# Mutations in a minibinder against Sm protein F

The target is Sm protein F from Metakinetoplastina.

Target sequence: MDANVPAAFLASLVGNTVHVKSKWGPVYVGTLVSCDPYMNLQLRDAVEKAKQETELGDMLLRNNNVLYIREVPKE

Starting binder sequence: PSRAEKVYNRIMELMRLVVKLQGGDELSEDQLAAYEEDKNGKPLWVVFNIPAIEAVDNDPNMSEEEKLEQLEDVLEVTEEAVEYYKKQNQ

Computed backbone of the complex, before any changes:
Amino acid sequence: MDANVPAAFLASLVGNTVHVKSKWGPVYVGTLVSCDPYMNLQLRDAVEKAKQETELGDMLLRNNNVLYIREVPKE
Amino acid sequence: PSRAEKVYNRIMELMRLVVKLQGGDELSEDQLAAYEEDKNGKPLWVVFNIPAIEAVDNDPNMSEEEKLEQLEDVLEVTEEAVEYYKKQNQ
């Protein structure tokens, strides 16, 4: 594997609403505020999608807990 | 192989296909999270954290059912990526 994360694409998501899948089950939906080349992510206005939806506000997701990140399609 | 390992192996098979459909040239030992966007482009809409997905498969503290729950969600998204990029090639 020559690259772990395509830096240009991940950076392009900053400012957009994203879905982030954690390894413990929840999906987090929020605005990507920052990221680093290792896929450590900072979200704002984050909502945890699990059995219940929980508003979390600002949160940091550690790289090792993230399985994927994707862009939320606009309508 | 266990059920969870079978799902993990399927995820990896499909990710190799995704990279090929995205225009990547080589998949032999690739643990590629995603490919670079190119100008003639098939833009990404998902980035996978391959090392983290592998760590779920290998986690001795997760039950088989817990592994399957997480890995099947990843598999579903990987299948969506395959379908997305197939349409881009049509």

All structures and binding effects described here are computed, not measured.

## Step 1: I53F

Ile53, in the binder's second helix, rests against target Leu67. With I53F introduced, the predicted affinity falls. The variant cannot be placed on the target with confidence, so its contacts are unknown, but a rigid ring may be too bulky beside Leu67. The starting design remains the parent.

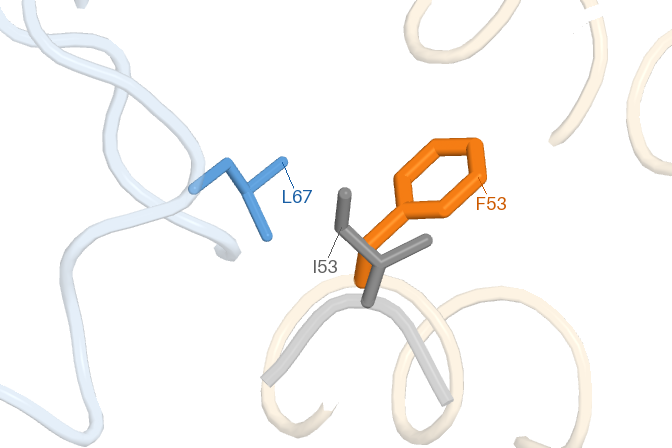
I53F beside target Leu67, with the old side chain in gray, the new one in orange and the target residue in blue. These views use one predicted model apiece and draw its polar contacts as dashes; some don't hold up in repeat predictions, and the text doesn't count them.

## Step 2: D30P

Asp30 sits in a binder loop and has no lasting contact with the target. With D30P, the modelled affinity rises sharply. Pro30 lies against target Pro6 and Met39. Nearby, binder Leu32 gains target Phe9, and binder Tyr35 meets target Arg70 and hydrogen-bonds to the Glu71 backbone. Removing a negative charge near a nonpolar patch may matter as much as these contacts. D30P is carried forward.

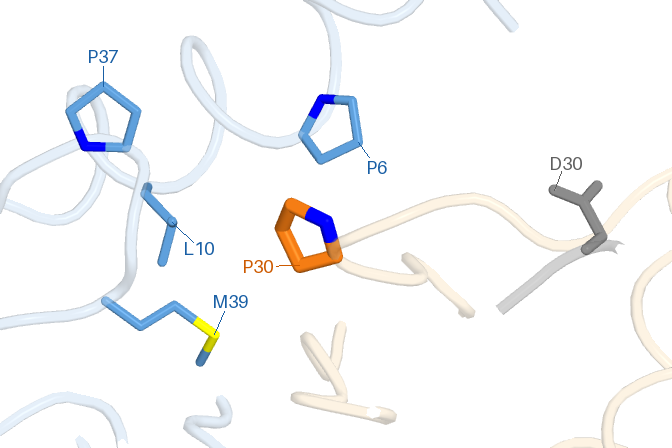
D30P with target Pro6, Leu10, Pro37 and Met39, the old binder laid onto the new pose.

## Step 3: V74M

Val74, in the binder's third helix, touches target Leu67 and Tyr68. V74M in the binder is predicted to weaken binding. Methionine keeps both partners, but binder Ile53 loses target Leu67 and binder Met62 loses target Lys23. The longer side chain probably crowds a snug site and displaces its neighbours. Val74 stays.

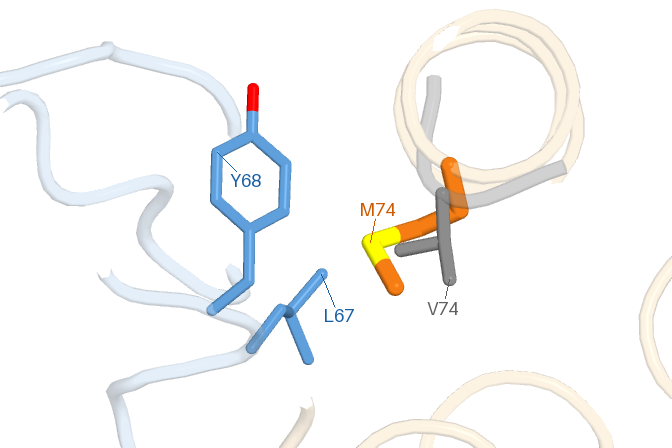
V74M with target Leu67 and Tyr68.

## Step 4: P30N

The parent's loop residue Pro30 contacts target Pro6 and Met39. The P30N variant is predicted to bind about as well. Asn30 has no stable partner, and the contacts gained by binder Leu32 and Tyr35 disappear. Binder Gln31, however, takes over target Pro6 and Met39 and hydrogen-bonds to the backbone of target Pro37. This suggests that the gain in step 2 owes more to losing aspartate than to proline itself. The parent keeps Pro30.

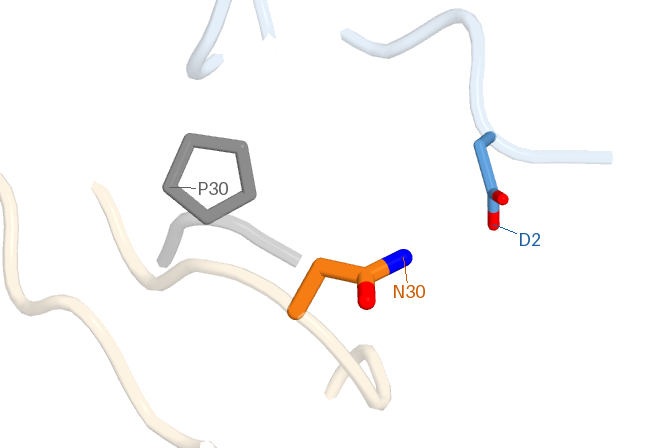
P30N with target Asp2, the old binder laid onto the new pose.

## Step 5: M62W

Met62, in a binder loop, lies against target Lys23 and Trp24. After M62W, the binder is expected to match the parent in affinity. Tryptophan touches the same pair, while target Lys23 loses its contact with binder Val56 and its salt bridge to binder Asp59. The larger ring may only make up for what it displaces. The mutation is not kept.

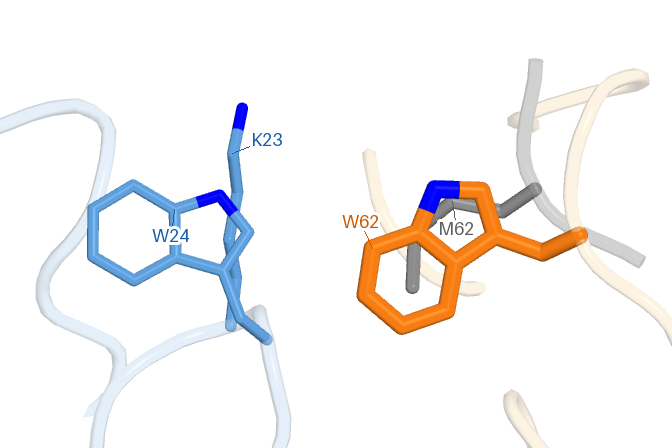
M62W with target Lys23 and Trp24.

## Step 6: Q70L

Gln70, in the binder's third helix, touches target Lys21 and Lys23 and hydrogen-bonds to the former. With Q70L introduced, the computed affinity rises. Leu70 gives up target Lys21, keeps Lys23 and reaches Leu67, while binder Val56 and Met62 lose target Lys23 and Trp24, respectively. Covering the nonpolar Leu67 is probably worth more than a hydrogen bond that water can replace. Q70L joins D30P in the parent.

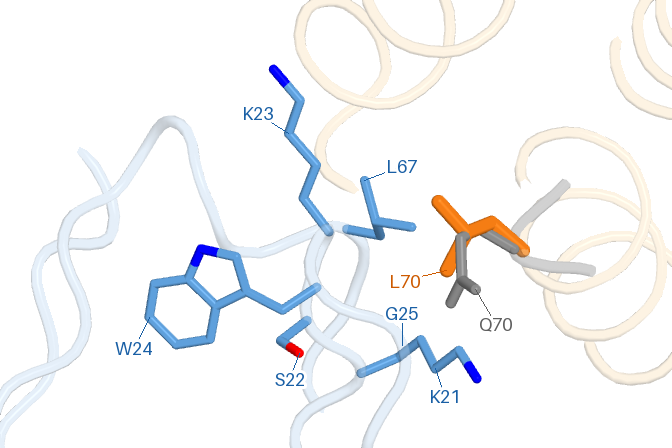
Q70L with target Lys21, Lys23, Trp24 and Leu67.

## Step 7: L44G

Leu44, in the binder's second strand, contacts target Glu71, Val72 and Pro73. With L44G, the predicted affinity falls. Glycine only grazes Glu71 and Pro73, and binder Trp45 loses a hydrogen bond from its backbone to target Glu71, though binder Leu32 gains target Pro6. Glycine likely both removes packing and loosens the strand. Leu44 stays.

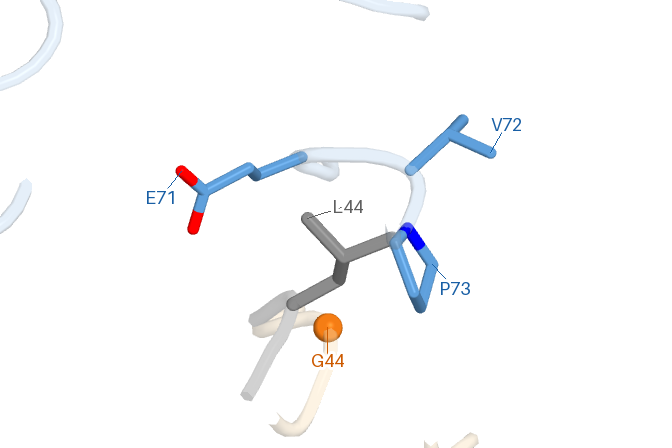
L44G with target Glu71, Val72 and Pro73.

## Step 8: D73L

Asp73, in the binder's third helix, sits against target Lys21 and Tyr68, forming a salt bridge with the first and a hydrogen bond with the second. D73L in the binder is predicted to weaken binding greatly. Leucine merely touches Lys21. It can supply neither polar interaction, which probably explains the size of the loss. Asp73 stays.

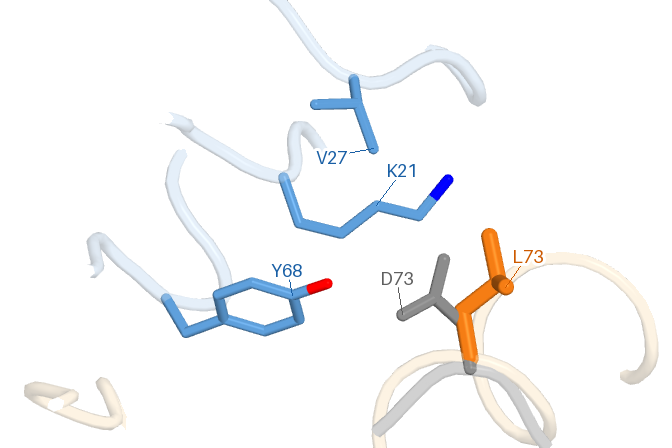
D73L with target Lys21, Val27 and Tyr68.

## Step 9: L32E

Leu32, in the binder's first strand, touches target Phe9. The L32E variant is modelled to bind about as well as the parent. Glutamate contacts target Pro6 and Phe9 and hydrogen-bonds to the backbone of Ala7, Phe9 and Leu10, while binder Asp59 loses its salt bridge to target Lys23. That loss and the cost of stripping water from a carboxylate may cancel the new bonds. The parent is unchanged.

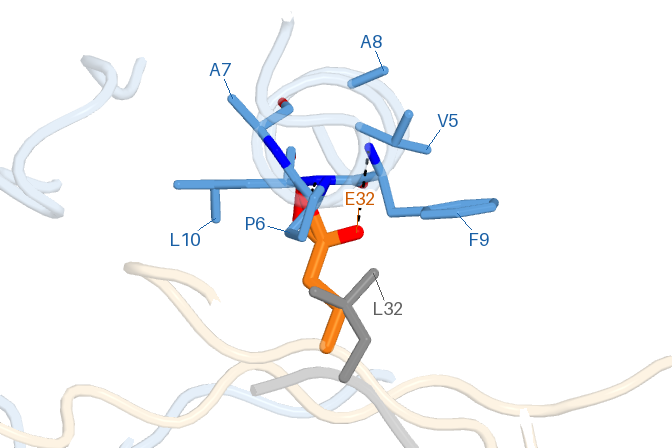
L32E with target residues Val5 through Leu10.

## Step 10: M62W

In the parent that now carries Leu70, loop residue Met62 touches only target Lys23. After M62W, the binder is expected to lose affinity. Trp62 also touches only Lys23, and the salt bridge from binder Asp59 breaks again. Unlike in step 5, the ring has no contact with target Trp24, which may leave that cost uncompensated. Met62 stays.

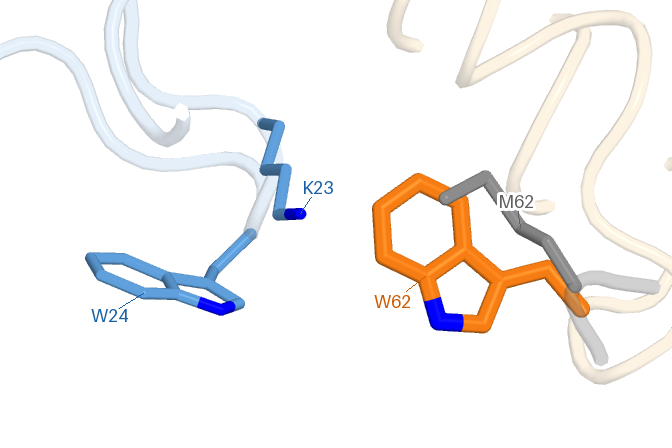
M62W with target Lys23 and Trp24.

## Step 11: L44Y

Binder strand residue Leu44 lies along target Glu71, Val72 and Pro73. With L44Y introduced, the modelled affinity falls. Tyrosine trades target Val72 for packing and a hydrogen bond with Arg70, which also gains a salt bridge from binder Glu36. Binder Gln31 replaces Pro30 on target Pro6 and Met39, and binder Leu32 leaves target Phe9. These mixed changes do not clearly explain the loss. Leu44 is retained.

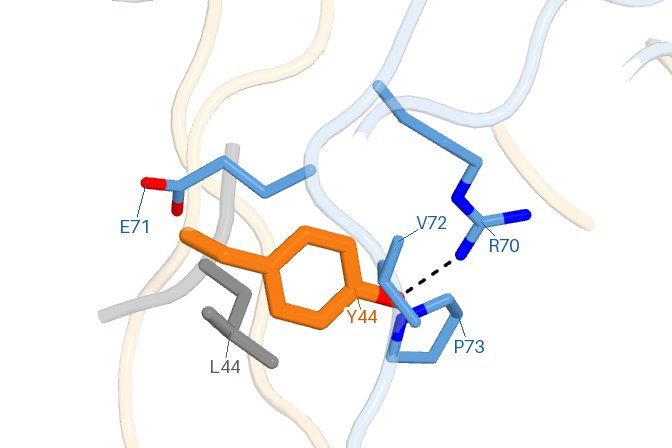
L44Y with target Arg70, Glu71, Val72 and Pro73.

## Step 12: W45H

Trp45, in the binder's second strand, touches target Phe9 and pairs with target Glu71 through its backbone. With W45H, the predicted affinity stays about where it was. Histidine preserves these interactions and adds a hydrogen bond to Glu71. Binder Leu32 gains target Pro6, and binder Leu44 loses target Val72. The large indole appears dispensable, but the parent keeps Trp45.

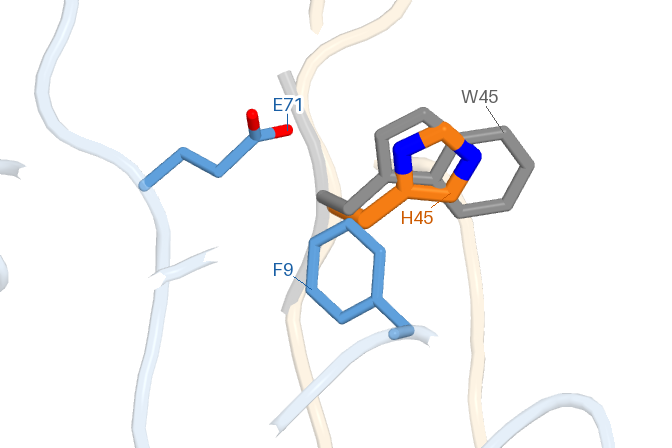
W45H with target Phe9 and Glu71.

## Step 13: E29W

Glu29, in a binder loop, makes no consistent contact with the target. E29W in the binder is predicted to weaken binding. Tryptophan reaches target Asn4 and Pro6, and binder Gln31 and Ala33 replace Pro30 and Leu32 on target Pro6, Met39 and Phe9. The contacts alone do not account for the loss, although the bulky ring may strain the loop. Glu29 stays.

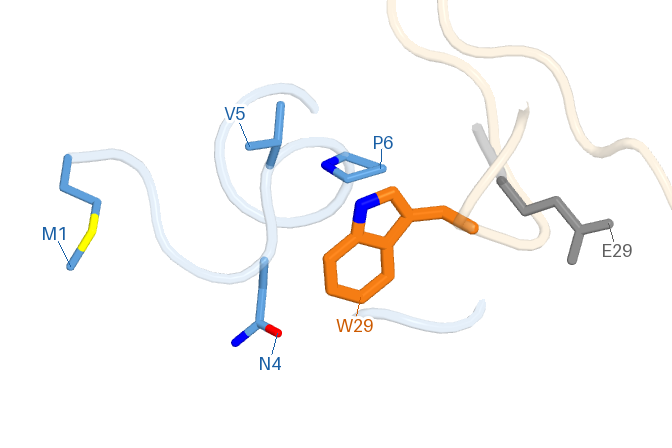
E29W with target Met1, Asn4, Val5 and Pro6.

## Step 14: L32I

Binder strand residue Leu32 rests on target Phe9. The L32I variant is predicted to bind about as well. Isoleucine keeps Phe9 and adds target Pro6. Together with L32E, this suggests a tolerant position where an extra contact brings little. The parent is unchanged.

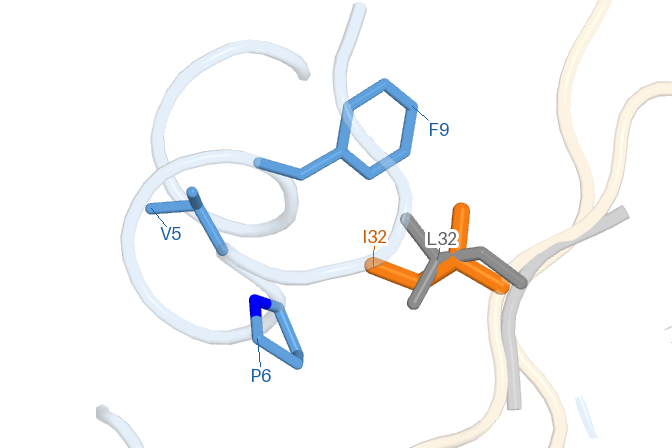
L32I with target Val5, Pro6 and Phe9.

## Step 15: V74K

Binder helix residue Val74 sits against target Leu67 and Tyr68. After V74K, the binder is expected to show a large loss in affinity. No reliable bound structure emerges, so the contacts cannot be read. Lysine probably combines the excess length of methionine with the cost of burying a charge on a nonpolar surface. Val74 is retained.

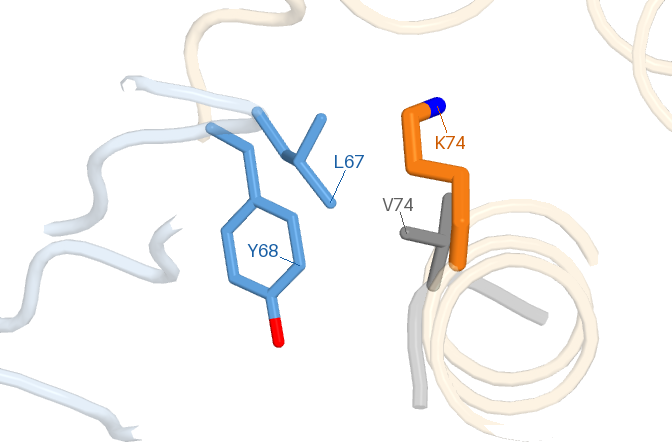
V74K with target Leu67 and Tyr68.

## Step 16: W45K

Binder strand residue Trp45 contacts target Phe9, and its backbone hydrogen-bonds to target Glu71. With W45K introduced, the computed affinity rises. Lysine keeps these interactions, reaches target Leu13 and hydrogen-bonds to target Ser12. Binder Gln22 gains target Asn4, binder Gln31 replaces Pro30 on target Pro6 and Met39, and binder Leu32 leaves target Phe9. A flexible chain with a polar tip seems to reach partners that the tryptophan and histidine rings miss. W45K is carried forward.

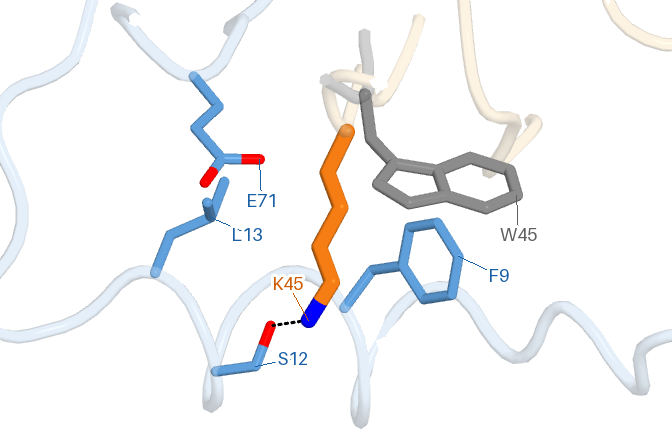
W45K with target Phe9, Ser12, Leu13 and Glu71.

## Step 17: V47M

Val47, in the binder's second strand, nestles among target Phe9, Leu10, Met39 and Ile69 and pairs with the Ile69 backbone. With V47M, the predicted affinity falls. Methionine keeps all of this and adds target Pro6. Binder Gln22 and Gln31 lose their contacts, while binder Pro30, Leu32 and Tyr35 meet target Pro6, Phe9 and Arg70, respectively. The longer side chain may overfill the site, though the contacts do not settle this. Val47 stays.

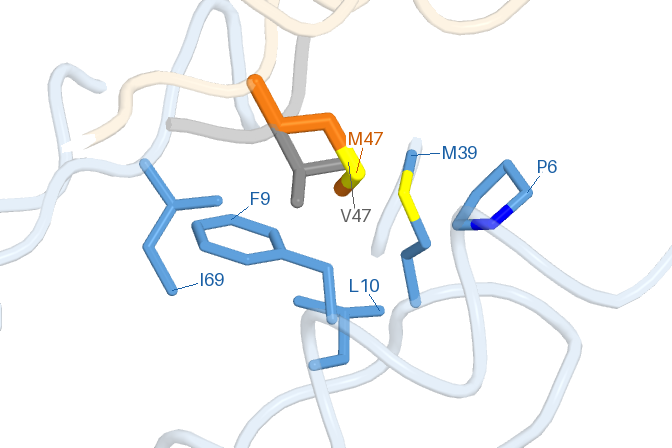
V47M with target Pro6, Phe9, Leu10, Met39 and Ile69.

## The resulting design: D30P, Q70L and W45K

The best design carries D30P, Q70L and W45K. It is predicted to bind far better than the start, and its interface is modelled with confidence.

Final binder sequence: PSRAEKVYNRIMELMRLVVKLQGGDELSEPQLAAYEEDKNGKPLKVVFNIPAIEAVDNDPNMSEEEKLELLEDVLEVTEEAVEYYKKQNQ

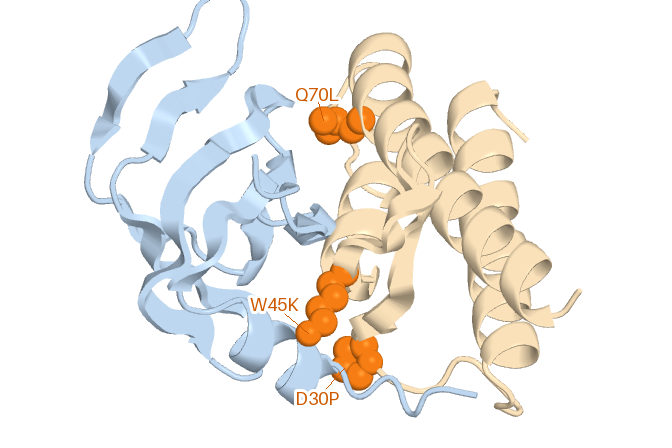
The whole final complex, with the target in pale blue, the binder in pale orange and the side chains changed by D30P, Q70L and W45K as orange spheres.

## What this target wants from a binder

The predictions favor a binder strand that pairs with the target's strand, with backbone hydrogen bonds from binder Lys45, Val47 and Asn49 to target Glu71, Ile69 and Leu67. Along this binder strand, they prefer leucine to glycine or tyrosine at 44, a long, polar-tipped lysine at 45, and compact valine to methionine at 47.

On the binder's helices, they favor modest aliphatic side chains, Ile53, Leu70 and Val74, over the patch formed by target Leu67 and Tyr68. Acidic binder residues border this patch: Asp73 pairs with target Lys21, Asp59 with target Lys23, and Glu36 and Glu80 with target Arg70. Of these, only Asp73 is tested directly. Near target Pro6 and Met39, binder position 30 does better with neutral proline or asparagine than with aspartate, while position 32 accepts varied chemistry.

The largest predicted losses come from placing lysine at binder position 74 and replacing Asp73 with leucine. The predictions also give no support to extra bulk at binder positions 29, 44, 47, 53, 62 or 74, even where it adds contacts.